# Designing a minibinder against Hikeshi

The methionine that begins the chain of human Hikeshi (HIKESHI) lies in a binding site built from loops and strands. Two helices of an 83-residue minibinder meet the target there.

Target sequence: MFGCLVAGRLVQTAAQQVAEDKFVFDLPDYESINHVVVFMLGTIPFPEGMGGSVYFSYPDSNGMPVWQLLGFVTNGKPSAIFKISGLKSGEGSQHPFGAMNIVRTPSVAQIGISVELLDSMAQQTPVGNAAVSSVDSFTQFTQKMLDNFYNFASSFAVSQAQMTPSPSEMFIPANVVLKWYENFQRRLAQNPLFW

Starting binder: SVEELAEEIRLALEYVQRIYERAKKLLEQGDVEKALMRLQLAYKWAKIALERAQELGLTELIEEAQELIQQIEELMEKIRESQ

The predicted pose of the binder on its target:
């Protein structure tokens, strides 16, 4: 059903059901997070005529949850990137999560997904600085992922002087990985949607 | 992979089960309208889960979805008969 992704972290795919129509992902160390991706996994869509309102929740100075409407995911737009770095001191939004008493540590925020009728969602207004161009933010996220992959893969490169060949092992020359990385970066910069 | 698709269907059925149990509690409290709203949501997702399980030939998940759909339908029928 739902997925939640932060750059440099494992994707979350098992949302906690906190009400019949409300689902939550925990975001530990949320102060270090600038962007979050919320998406539909694709096997189980929303029922017809329904979609998901996406909220961000963080504890205020009193430890009370502050909820802010980030935007929406639907069967027609099954993924979205949200900027949360500017929201950590913003005003709360009206929200359907009510007075949910979820015990949290001070460093843990939440992404909430409320399953609602599309007509009801159309009347809601997200916080003004949460919506990010999906193209620009996805490109930045993808660039950080590619940098991470390159650094990881290049850490496995060995000099020819250190190699003891094993017949059962296969090696990729480090320059092949670099060439792929540079080509993909260039194509992404020219057209963020080429993929 | 078929395994990842099966896990998503299984998780959806777990969510549907919890919606069904909440609807039963709402009926015990006399909240018939709220209970029916939950049952309609549970029914829609259970039918989708059944369709996906059938497309993938996942026999155990087909049976789980069919049983849950039957329970939901029986409870909705009881509500309609009591009105």
């Amino acid at each position: 059903m739902f997925g939640c992704l932060v750059a440099g972290r494992l994707v979350q795919t098992a949302a906690q059901q906190v009400a019949e129509d409300k689902f939550v992902f925990d975001l530990p160390d949320y102060e270090s997070i600038n962007h979050v991706v919320v998406f539909m996994l694709g096997t189980i869509p929303f029922p017809e005529g329904m979609g998901g309102s996406v909220y961000f929740s963080y504890p205020d100075s009193n430890g009370m949850p502050v909820w802010q409407l980030l935007g929406f995911v639907t069967n027609g737009k099954p993924s979205a990137i949200f900027k949360i770095s500017g929201l950590k001191s913003g005003e709360g939004s009206q929200h359907p999560f009510g007075a949910m008493n979820i015990v949290r540590t001070p460093s843990v925020a939440q992404i909430g997904i409320s399953v609602e009728l599309l007509d009801s969602m159309a009347q809601q207004t997200p916080v003004g600085n949460a919506a990010v161009s999906s193209v620009d933010s996805f490109t930045q996220f993808t660039q950080k992922m590619l940098d991470n992959f390159y650094n990881f893969a290049s850490s496995f490169a060995v000099s020819q002087a250190q190699m003891t060949p094993s017949p059962s092992e296969m090696f990729i020359p480090a320059n092949v990985v670099l060439k792929w990385y540079e080509n993909f970066q260039r194509r992404l910069a020219q057209n963020p949607l080429f993929w | 992979s078929v395994e990842e698709l099966a896990e998503e269907i299984r998780l959806a059925l777990e969510y549907v089960q919890r919606i069904y149990e909440r609807a039963k509690k709402l009926l015990e409290q006399g909240d018939v309208e709220k209970a029916l709203m939950r049952l309609q949501l549970a029914y829609k997702w259970a039918k989708i889960a059944l369709e996906r399980a059938q497309e993938l030939g996942l026999t155990e998940l087909i049976e789980e979805a069919q049983e849950l759909i039957q329970q939901i339908e029986e409870l909705m029928e009881k509500i309609r008969e009591s009105q």

All structures and binding effects here are computed predictions, and experiments might show something different. Each variant is made from the running best, initially the starting binder.

## M37R and E51L

Binder M37 and E51, both on helix 2, make no steady contact with the target. Is predicted binding weaker or stronger with M37R and E51L?

Result: Neither. The new side chains also stay off the target, which may explain why so little changes. Neither mutation is kept.

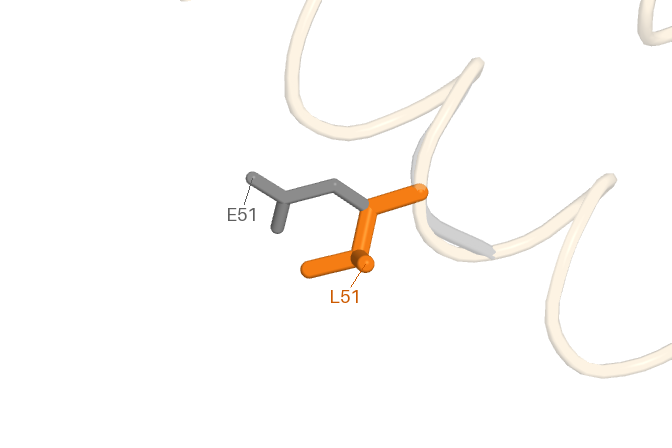
E51L, with no target residue near enough to draw; close-ups show old side chains in gray, new ones in orange and target residues in blue. Only one of the repeated predictions is pictured each time, with dashes for its possible hydrogen bonds; only those that persist from model to model count as bonds in the text.

## M37R and E51Y

At the same two noncontacting positions, arginine is now paired with an aromatic ring. What is the predicted binding outcome of M37R with E51Y?

Result: Essentially unchanged binding. Tyrosine, like leucine, finds no lasting partner, and the starting binder remains the running best.

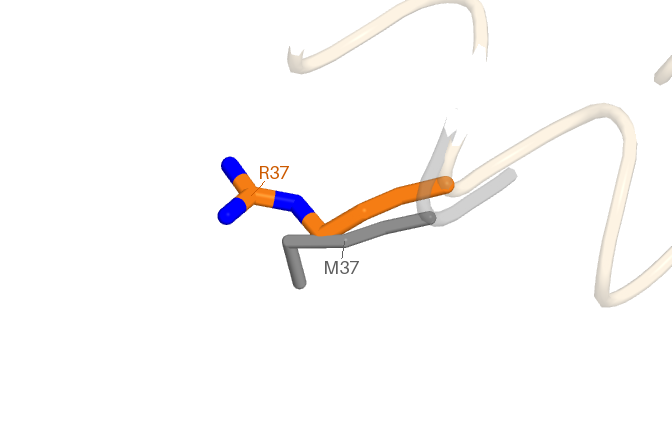
M37R, with no target residue close enough to show.

## A12I and I48M

Binder A12 on helix 1 rests against target M1 and I44, while I48 on helix 2 meets target I44 and P45. Is the A12I, I48M variant predicted to bind more tightly than the running best?

Result: No, far less tightly, and it is discarded. The binder can no longer be placed reliably on the target. Branched isoleucine may crowd a space sized for alanine, or flexible methionine may fit poorly, but their effects cannot be separated.

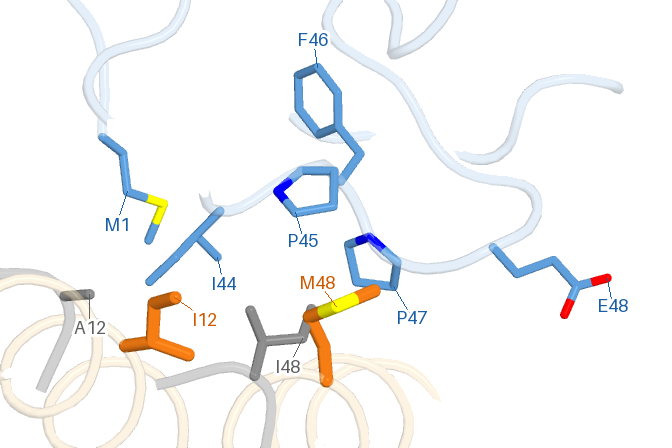
A12I and I48M with target M1, I44, P45, F46, P47 and E48.

## E14Q and M37R

Binder E14 on helix 1 only grazes target Q17, and M37 has no steady partner. Do E14Q and M37R make this a weaker binder in the prediction?

Result: No, a stronger one, which becomes the running best. Neither new residue holds onto the target, so contacts do not explain the gain. A less negative binder might suit a site containing acidic E20 and D21, but neither mutation can be credited alone.

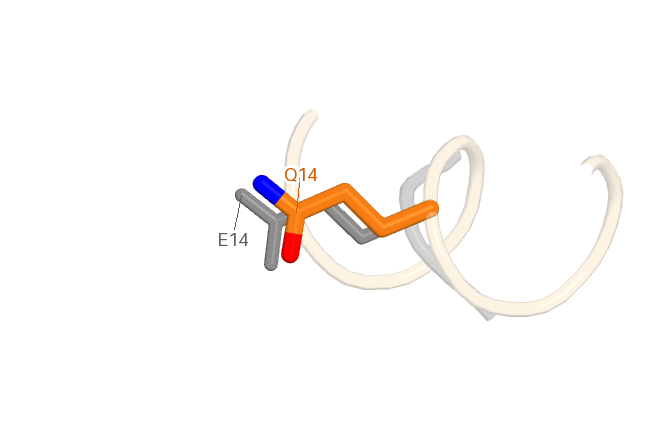
E14Q, with no target residue within drawing distance.

## Q14E and R52Q

Binder Q14 has no steady contact, while R52 on helix 2 lies against target T43 and hydrogen-bonds to its backbone. Is modelled binding weaker or stronger with Q14E and R52Q?

Result: Neither, so the running best stands. E14 brushes target Q17, and Q52 touches target T43 and I44 without the hydrogen bond. Binder W45 gives up target F23, V115 and its bond to the P45 backbone, settling against I44, P45 and F46. This new packing may offset the losses.

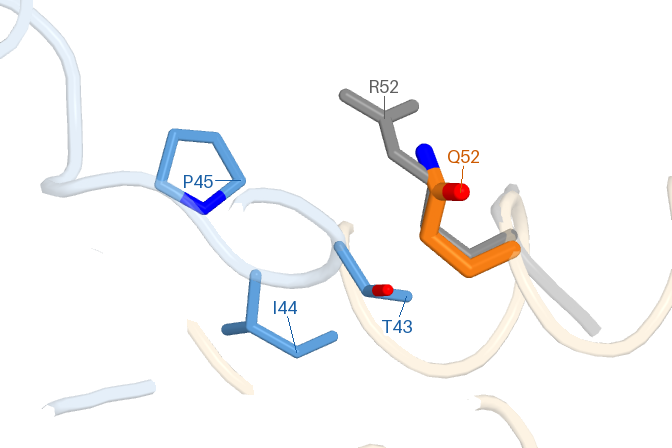
R52Q beside target T43, I44 and P45.

## Q14E and I19M

On helix 1, binder Q14 lacks a steady partner and I19 leans on target E20. What is the expected binding outcome of Q14E with I19M?

Result: Impaired binding, and the pair is dropped. E14 makes no lasting contact, and M19 still meets target E20, now joined by binder L41. Binder W45 loses its hydrogen bond to target P45, but the previous variant tolerates that loss, so the cause is unclear.

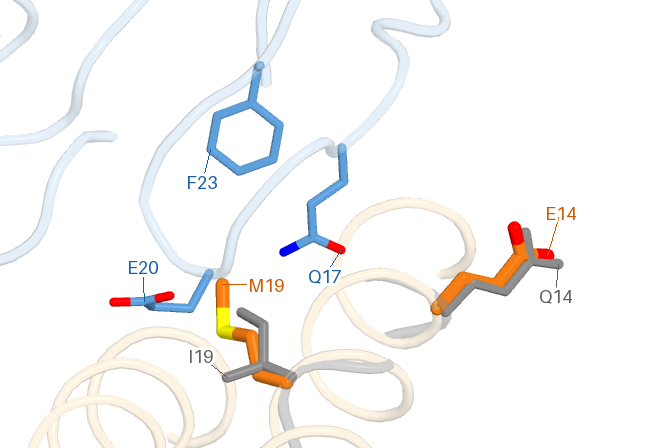
I19M and Q14E with target Q17, E20 and F23.

## L26R and R38A

Binder L26 on helix 1 has no stable contact, whereas R38 on helix 2 lies against target E20 and forms a salt bridge with it. Is the L26R, R38A variant expected to bind more tightly than the running best?

Result: Yes, far more tightly, and both mutations carry forward. R26 takes over the salt bridge, A38 still touches target E20, and binder R22 gains contact with target A19. Helix 1 may offer the charge a better approach while alanine frees room, though neither mutation is tested alone.

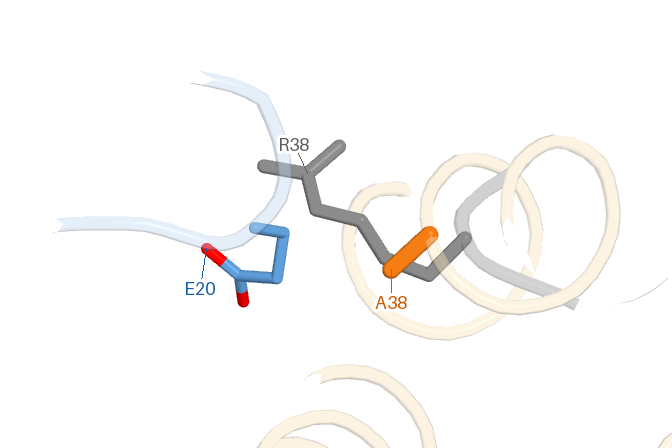
R38A next to target E20.

## E4Y

Binder E4, near the start of helix 1, has no steady target partner. Is E4Y predicted to make this a weaker binder?

Result: No, binding is about the same, and the mutation is set aside. Y4 reaches target L178, and binder S1 meets target A174 and N175. Binder R22 hydrogen-bonds to the backbone of target Q17 as binder R18 leaves that residue. The contacts outside the main site apparently add little.

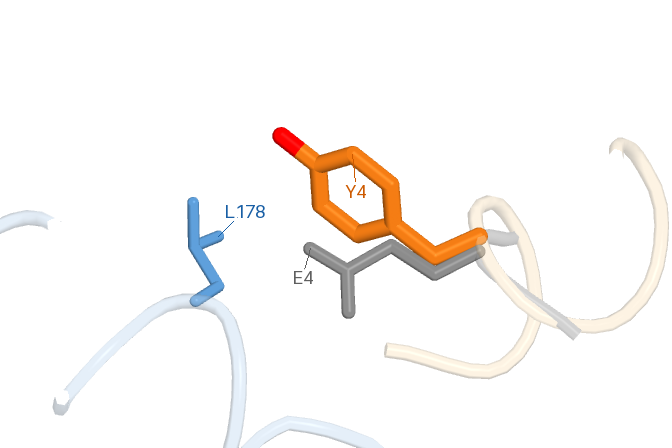
E4Y with target L178.

## L11R

Binder L11 on helix 1 sits against target A14. Is computed binding weaker or stronger with L11R?

Result: Neither, and the running best stays. R11 keeps that contact and hydrogen-bonds to the backbone of target T13. Among other shifts, binder R22 trades target A19 for a salt bridge with E20. The new polar bonds may only repay the cost of displacing water.

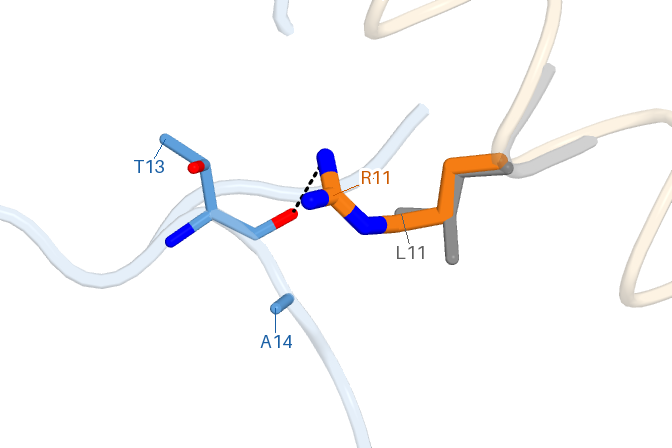
L11R beside target T13 and A14.

## E8T

Binder E8 on helix 1 nestles among target M1, L41, T43 and I44. It hydrogen-bonds to the backbones of M1, T43 and I44 and to the T43 side chain. What is the computed binding outcome of E8T?

Result: Impaired binding, so E8 stays. T8 merely touches target T43, and binder L11 loses target A14. Threonine is probably too short, and lacks the carboxylate, to sustain the hydrogen bonds. New contacts elsewhere, including binder W45 with target F2, do not compensate.

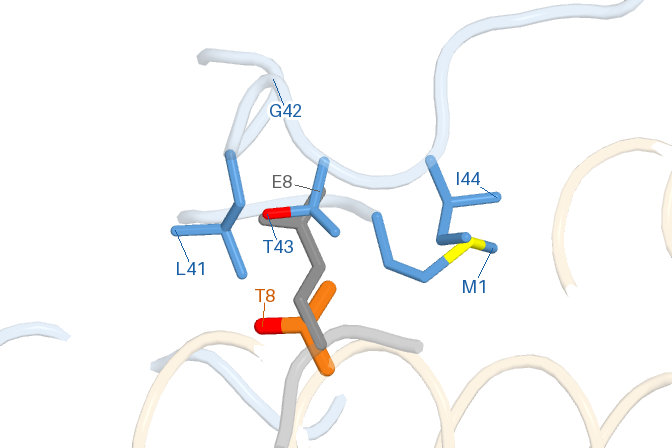
E8T among target M1, L41, G42, T43 and I44.

## E4Y and L11R

Binder E4 has no steady contact, and L11 touches target A14. With E4Y and L11R combined, is the variant predicted to bind more tightly than the running best?

Result: Yes, slightly more tightly, and it becomes the running best. R11 touches target A14 without the T13 hydrogen bond, and Y4 has no lasting partner. Each mutation is neutral alone, and the contacts leave this small gain unexplained.

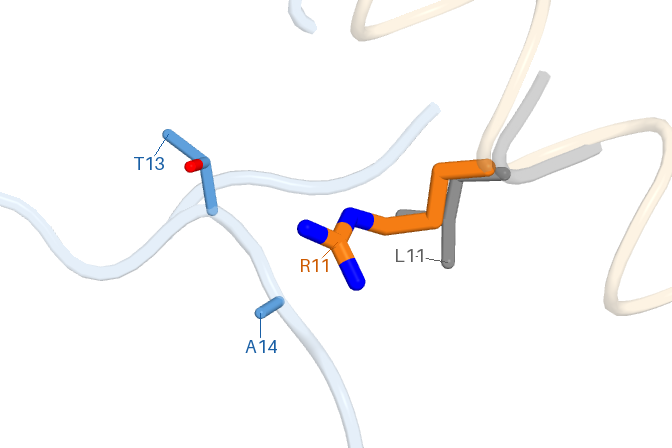
L11R with target T13 and A14.

## Y4E, L5R and Q14R

On helix 1, binder Y4 and Q14 lack steady contacts, and L5 just skims target T43. Are Y4E, L5R and Q14R expected to make this a weaker binder?

Result: No, binding is essentially unchanged, and none is kept. R5 settles against target T43, while E4 and R14 remain unengaged, suggesting that these positions are peripheral.

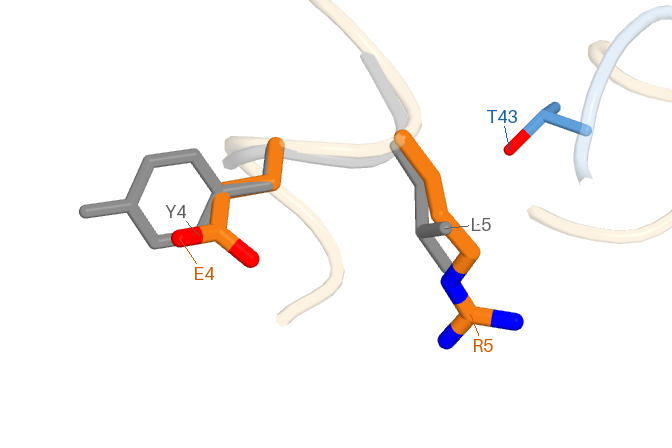
L5R and Y4E with target T43.

## R52W

In the running best, binder R52 lies along target T43 and I44 and hydrogen-bonds to the T43 backbone. Is predicted binding weaker or stronger with R52W?

Result: Much weaker, so R52 stays. W52 keeps the T43 contact and hydrogen bond but loses I44. Binder I9 and L41 part from target T43 and M50 respectively, while binder S1 and E3 reach target Y150 and E169. Since the glutamine variant is tolerated, the likely problem is a bulky, rigid ring that disturbs how the helices sit.

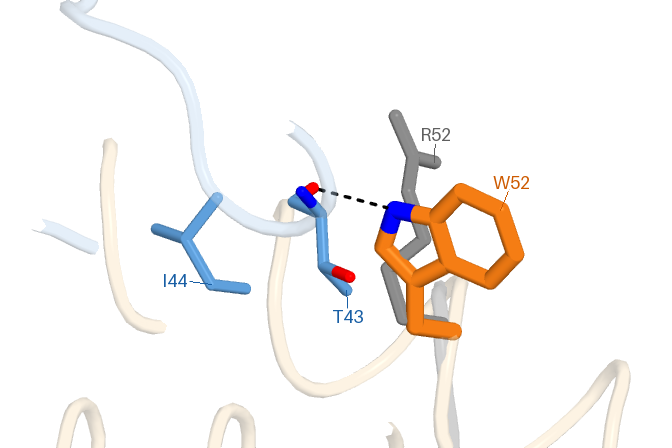
R52W beside target T43 and I44.

## R18N, R22Y and A49R

On helix 1, binder R18 touches target Q17, and R22 touches target A19 and E20. Binder A49 on helix 2 scarcely reaches target I44. What is the modelled binding outcome of R18N, R22Y and A49R?

Result: Severely impaired binding, with no dependable bound arrangement, and the variant is dropped. Removing positive charge near target E20 could hurt, as could crowding target I44 with arginine, but no single mutation can be blamed.

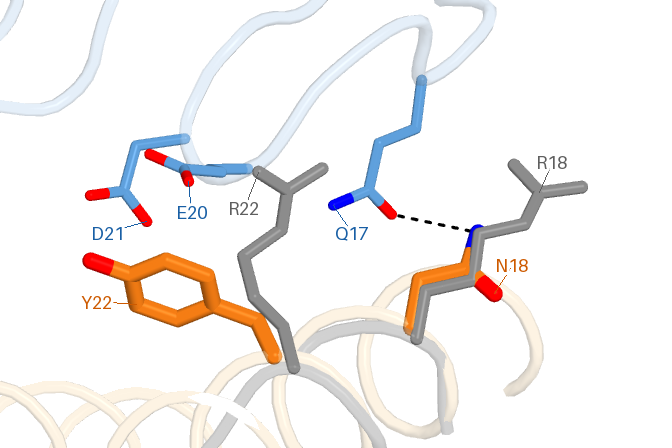
R22Y and R18N with target Q17, E20 and D21.

## Which design comes out best?

The overall best carries E4Y, L11R, E14Q, L26R, M37R and R38A. It is predicted to bind far better than the starting binder, through a confidently modelled interface.

Final binder: SVEYLAEEIRRALQYVQRIYERAKKRLEQGDVEKALRALQLAYKWAKIALERAQELGLTELIEEAQELIQQIEELMEKIRESQ

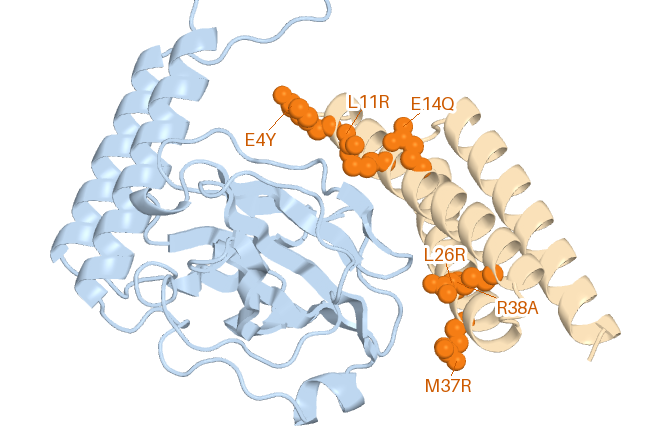
The final complex, with the target pale blue, the binder pale orange and side chains that differ from the start as orange spheres.

## What does Hikeshi want from a binder?

The predictions favor glutamate at binder position 8, hydrogen-bonded to target M1, T43 and I44. They also favor arginine at 26 paired with alanine at 38, which places the salt bridge to target E20 on helix 1.

Binder A12, Y15, W45 and I48 cover the nonpolar surface around target M1, F23, I44 and P47. The favored design keeps 12 small, 15 and 45 aromatic, and isoleucine at 19 and 48, although none of these is tested alone and the aromatics are never varied. Position 52 appears to suit a flexible polar side chain, while 4, 5, 11, 14, 37 and 51 seem more permissive.

The predictions argue against threonine at 8, tryptophan at 52, and the combinations A12I with I48M, Q14E with I19M, and R18N with R22Y and A49R. Added contacts at the rim do not by themselves mean tighter predicted binding.